The starting design was a 94-residue minibinder that laid two helices against a largely helical surface of its target, a phage tail protein from Lactobacillaceae. Nothing here was measured: structures and binding effects alike were computational predictions.

Target sequence: MANNYDQIPVVTFSIDVDYFNQLFETARGLARNGMPEALEEANKEYRRAVALSKAFIKNAGAREQEAAQGLERTQVGHGKSGYEPTGTLQGTLEIKLSDDGKSVSIKPMATVADQKRALEAIAGSGSKKPITSQDGVDYYGVYVEYGTYKMAAEPFMKPTGEKVAMRLDNEFERIMRLAVLGSD

Starting design: SKELEIFIDDIIDEIIDEYEAKSDKLLDQLEAAKKSGADPAEIRRLKRAAWRTQKKSAAALEELLVAIESDHQGGDEAEIRRALRRLQRQARRI

Computed backbone of the complex, before any changes:
Amino acid sequence: MANNYDQIPVVTFSIDVDYFNQLFETARGLARNGMPEALEEANKEYRRAVALSKAFIKNAGAREQEAAQGLERTQVGHGKSGYEPTGTLQGTLEIKLSDDGKSVSIKPMATVADQKRALEAIAGSGSKKPITSQDGVDYYGVYVEYGTYKMAAEPFMKPTGEKVAMRLDNEFERIMRLAVLGSD
Amino acid sequence: SKELEIFIDDIIDEIIDEYEAKSDKLLDQLEAAKKSGADPAEIRRLKRAAWRTQKKSAAALEELLVAIESDHQGGDEAEIRRALRRLQRQARRI
């Protein structure tokens, strides 16, 4: 059954692998040409940076999620779209770590069927139109983010990406600076 | 609740900003000290301060995530607000 899965707005953060590798290879190059103690210290520095990167990636997903929920609360459902907030869109923001642990993303997974059921449960004011198989399987976040012919767009995912992208990049660079500067 | 979640959003931004500012200042000072050939004791002091700040920042973020999880699970709002206010005061003191 076809749906709009490929259109789901996604916010993703990824480590700058090239920057990280350049820092490590520079330290190793100097150590190889110098002293064994310098090589041992560079390897310790690398292991510490890897551990910090893993902790950072785990927390970054939750920060993306929190930012998206905050923007949804302030940007969505305040008038002109016709969208009625039920908490379903906020409650289905899925965090996904990549298999290699170098990226994390969030995406809103609530469907039209989920939203309709939530409306019916809360106020009995759910859609009078029957859920069709196609309508029910679409992801509702696409409609909220981009709008439809009946529904004005109220973006919350794109502003999330804009809000957090530079901050997360800067925090990652700060952690890597600490790993380099804080070691001998 | 919606009001609690807005409070959480505001507190998280403030806490992150305070730790970022402190970390940036320490790393700039440490870099300058190393480039200028400062006294090794001063460099060691700055290194310890920078690592301590990172450790405190990581611990604060971990506690924030616990508060967010508790809110999503319908935890006691008053307890969540008290925890967040404590974290806020800690961040302002670094």

The binder's first helix presented a row of acidic side chains to the target's R73, K163, R167, R174 and R177, while its L27 and L30 rested against target L178 and L181, respectively. From the second helix, W51 lay among target R48, L52, L178 and A179. Each mutant was made from the best design so far, the incumbent, and compared with it.

E20H/L27Y/W51G ranked worse than the starting design. Histidine gave up the negative charge that had paired with target R167 and R174, tyrosine added bulk beside target R177 and L178, and glycine removed the tryptophan's broad packing surface. The mutant could not be placed reliably on the target, and no single change could be blamed.

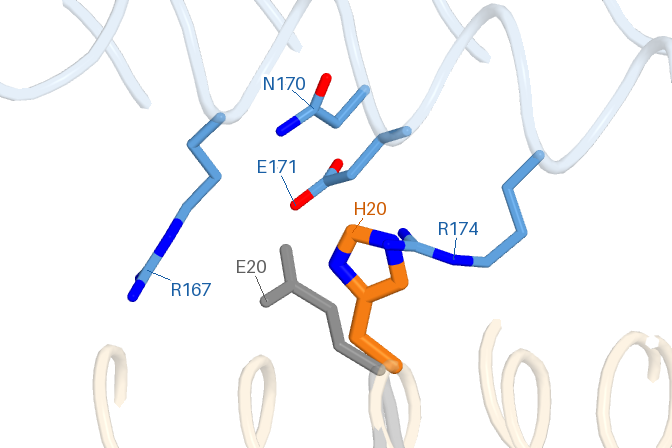
E20H overlaid on the earlier pose, with the old side chain gray, the new one orange, and target R167, E171 and R174 blue. Throughout, dashed lines are the polar contacts of just the one model drawn; the text follows the consensus of the predictions, so the two can differ.

S23Q/D24F was predicted to weaken binding. Binder S23 had only grazed target R174, whereas binder D24 had formed a salt bridge with it. Loss of that charge pair was a plausible cause, but the glutamine's part was unknown and the modelled complex uncertain.

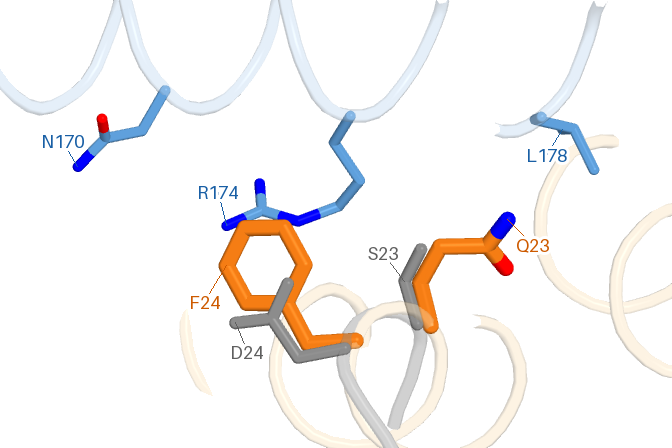
S23Q/D24F overlaid on the earlier pose, near target N170, R174 and L178.

E14D/W51R/A58S was a poorer predicted binder, with no dependable placement. Binder E14 and A58 had made no lasting contact, so suspicion fell on W51R, which would put a positive charge beside target R48 in an otherwise nonpolar patch.

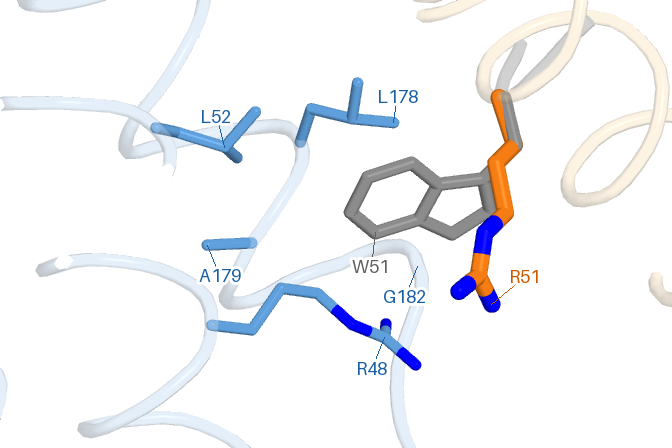
W51R overlaid on the earlier pose, among target R48, L52, L178 and A179.

E5A was predicted to boost binding greatly and became the incumbent. Alanine still touched target R73 but gave up the glutamate's salt bridge and a backbone hydrogen bond. The arginine now paired with binder D71 on the second helix, while binder D9 switched from it to target K163. The glutamate may have held the arginine in a less useful arrangement, a reminder that a salt bridge has to be weighed against the pairings it prevents.

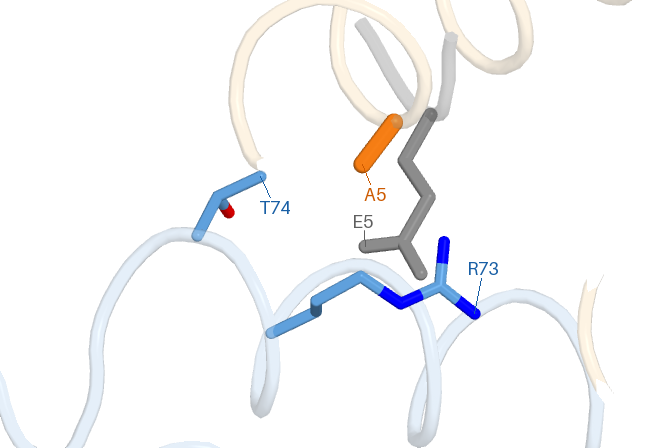
E5A beside target R73 and T74, with the old binder overlaid on the new pose.

D24T/L27M ranked far worse than the new incumbent, and its position on the target was unresolved. Neutral threonine could not replace the salt bridge to target R174, and flexible methionine may have fitted target R177, L178 and L181 less well than leucine had. The two effects were not separated.

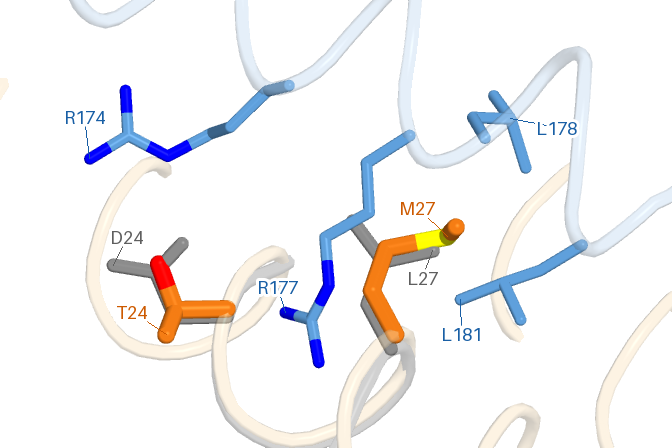
D24T/L27M overlaid on the earlier pose, against target R174, R177, L178 and L181.

With D17K, predicted binding was much weaker. The aspartate had formed a salt bridge with target R167, and lysine reversed its charge. No trustworthy complex emerged, but turning attraction into repulsion was the natural explanation for this single change.

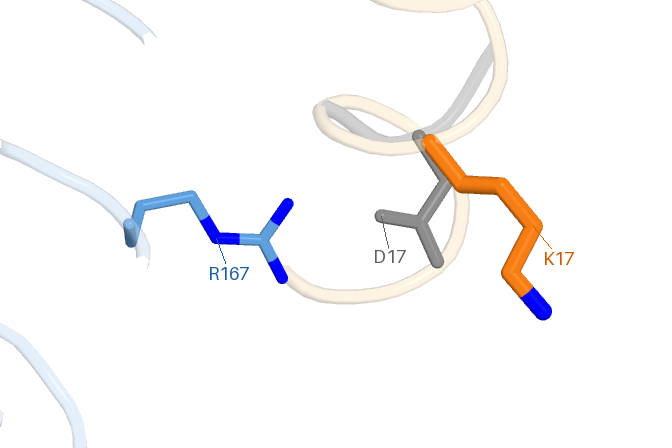
D17K overlaid on the earlier pose, next to target R167.

L27Y/A50W was predicted to diminish binding. The leucine had nestled against target R177, L178 and L181, with the alanine just reaching L178. The mutant sat differently, its tyrosine hydrogen-bonding to the backbone of target I95 and its new tryptophan lying against target A62 and I95. The larger rings may not have fitted the original arrangement.

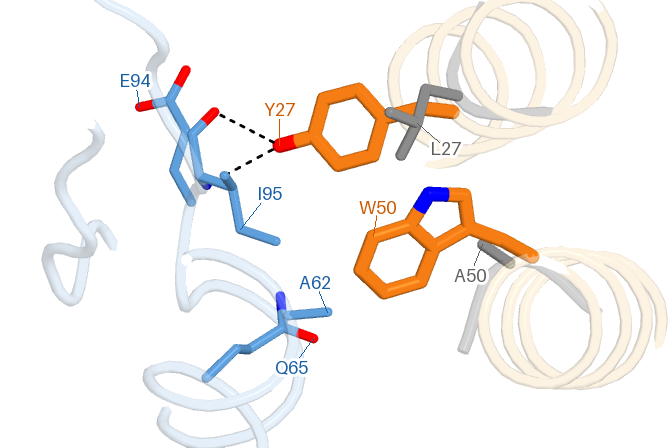
L27Y/A50W near target A62, Q65, E94 and I95, with the old binder overlaid on the new pose.

K2E/I12V ranked better and was carried forward with E5A. Binder position 2 brushed target T74 and H78 both before and after, valine lost the isoleucine's faint contact with target E66, and binder D13 lost its salt bridge to target R167. These contacts did not explain the gain.

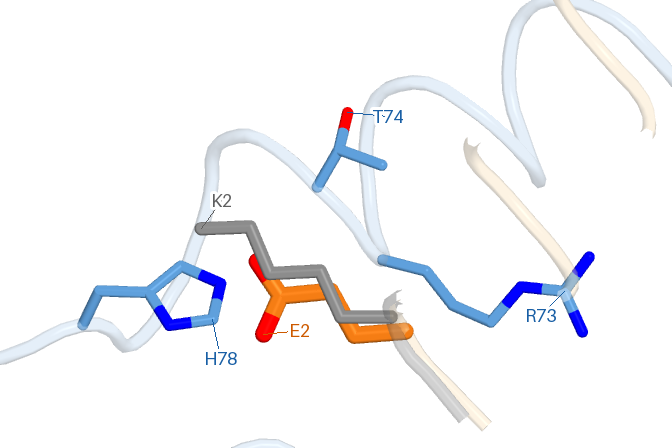
K2E beside target R73, T74 and H78.

L65I was a poorer predicted binder than that incumbent. Isoleucine kept the contact with target A62 and added target N59, but binder W51 lost a hydrogen bond to the backbone of target G182, and binder H72 no longer packed against target Q69. Branching closer to the backbone may have shifted how the second helix sat.

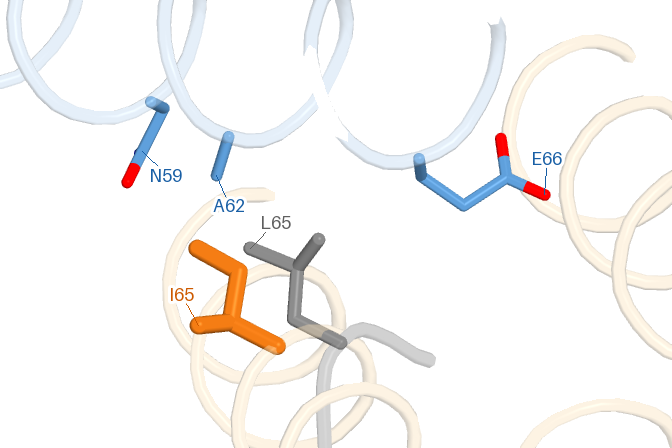
L65I with target N59, A62 and E66.

E31R/W51R/H72E was predicted to weaken binding sharply and gave no credible pose. E31R reversed a charge that had paired with target R177, W51R removed the aromatic ring from its patch, and H72E put an acid near target E66 in place of a histidine hydrogen-bonded to target Q69. Any of these could have contributed.

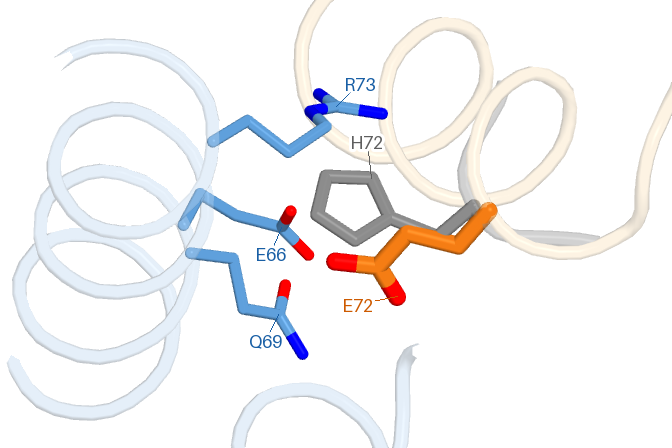
H72E overlaid on the earlier pose, near target E66, Q69 and R73.

K34Q left predicted binding about the same and was not kept. Glutamine preserved the hydrogen bond to the backbone of target L181, but lost the lysine's packing there and its bond to the backbone of target S183. Neither those contacts nor the positive charge appeared essential.

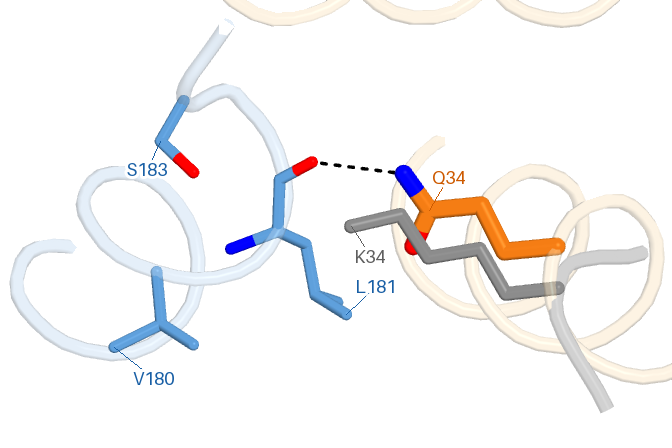
K34Q beside target V180, L181 and S183.

I16W/L30M/E69N ranked far worse, with no reliable placement. Binder I16 had lightly touched target R63, R167 and E171, binder L30 had leaned on target L181, and binder E69 had no steady partner. Crowding by tryptophan was one possible cause, and a poorer fit of methionine another.

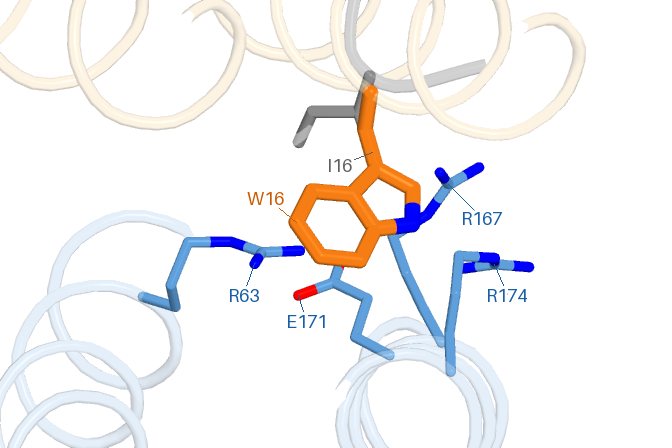
I16W overlaid on the earlier pose, among target R63, R167, E171 and R174.

W51L was predicted to diminish binding greatly. Tryptophan had spanned target R48, L52, L178 and A179 and hydrogen-bonded to the backbone of target G182, whereas leucine scarcely reached L178. Farther away, binder E20 lost its salt bridge to target R174, and binder H72 its hydrogen bond to target Q69. Made alone, this change suggested that a nonpolar side chain was not enough, and that the site depended on the indole's breadth and perhaps its hydrogen-bond donor.

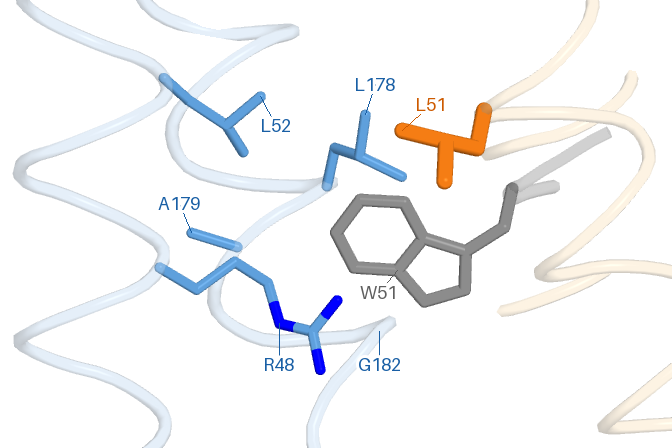
W51L among target R48, L52, L178, A179 and G182.

S23L ranked about level with the incumbent, which stayed in place. Leucine pressed against target R174 where serine had only skimmed it, and binder Q54 gained contact with target I175. The added packing brought no clear predicted benefit.

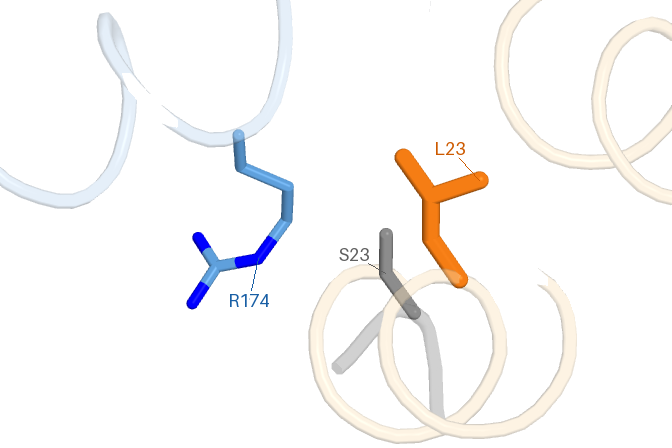
S23L next to target R174.

E2Y/I16L/E62D was predicted to strengthen binding and became the incumbent. Tyrosine packed against target T74 and leucine against target R167, both firmer contacts than before, while the aspartate came just within reach of target N59. Binder D13 also regained its salt bridge to target R167. Closer packing along the first helix may have helped, although the credit could not be divided among the changes.

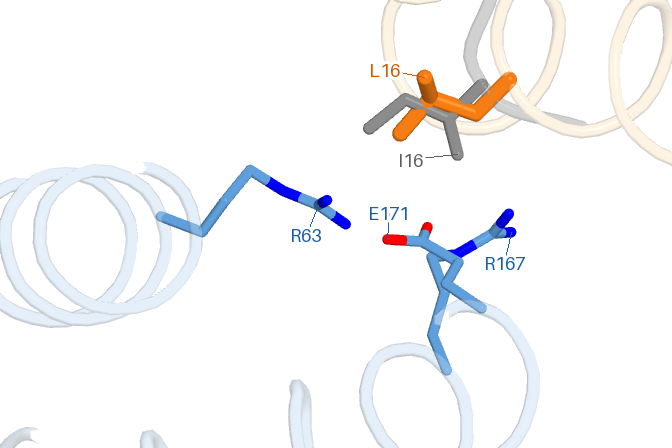
I16L with target R63, R167 and E171.

With A5Q/H72R, predicted binding was weaker. Glutamine hydrogen-bonded to target R73 and packed against it and T74, which alanine had only brushed. The new arginine kept the histidine's bond to target Q69 and reached target Q90, but lost the bonds to target E66 and R73. Binder D13 again parted from target R167. As with the starting glutamate, a longer polar residue at binder position 5 may have competed with the second helix for target R73, but neither change was tested alone.

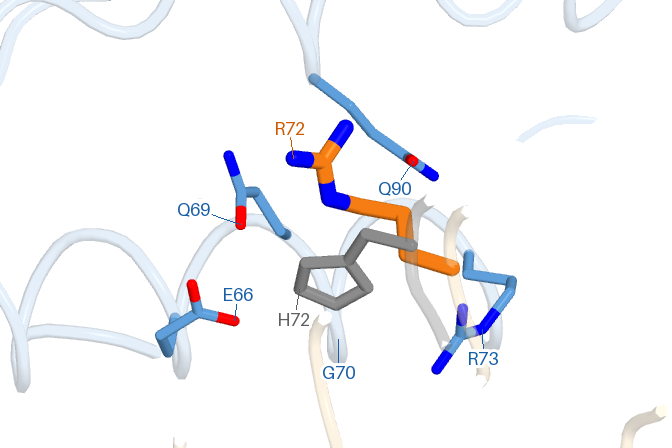
H72R among target E66, Q69, R73 and Q90.

The best design overall carried K2Y/E5A/I12V/I16L/E62D relative to the start. It ranked far better than the starting design, and its interface was predicted with confidence.

Final design: SYELAIFIDDIVDEILDEYEAKSDKLLDQLEAAKKSGADPAEIRRLKRAAWRTQKKSAAALDELLVAIESDHQGGDEAEIRRALRRLQRQARRI

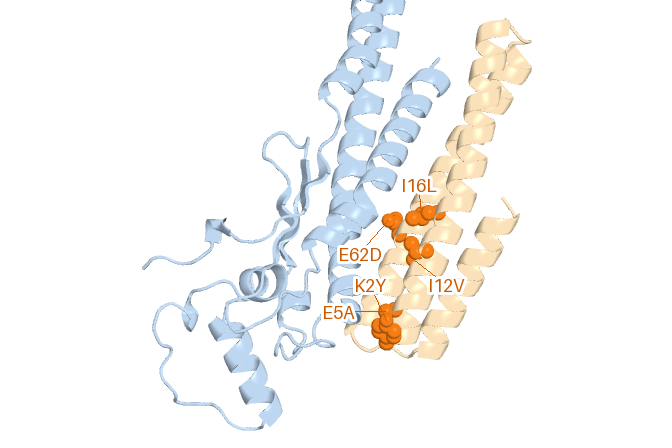
The final complex, with the target pale blue, the binder pale orange, and side chains that differ from the start as orange spheres.

The predictions favored a binder with an acidic stripe along its first helix: D9 facing target K163, D13 and D17 facing target R167, E20 and D24 facing target R174, and D28 and E31 facing target R177. They also favored tryptophan at binder position 51, spanning the patch between target L52 and L178. Leucines at binder positions 16, 27, 30, 61 and 65 supplied packing around these contacts. Near target R73, the preferred binder had a small alanine at position 5, with D71 providing the salt bridge, H72 the hydrogen bonds, and Y2 resting on target T74. Binder positions 23 and 34 tolerated the single changes tried.

The predictions argued most directly against a positive charge at binder position 17, a smaller side chain at 51, glutamate at 5 and isoleucine at 65. Less directly, because the changes came in combination, they disfavored removing the acids at binder positions 20, 24 and 31, replacing H72, or putting large aromatic rings at 16, 27 and 50.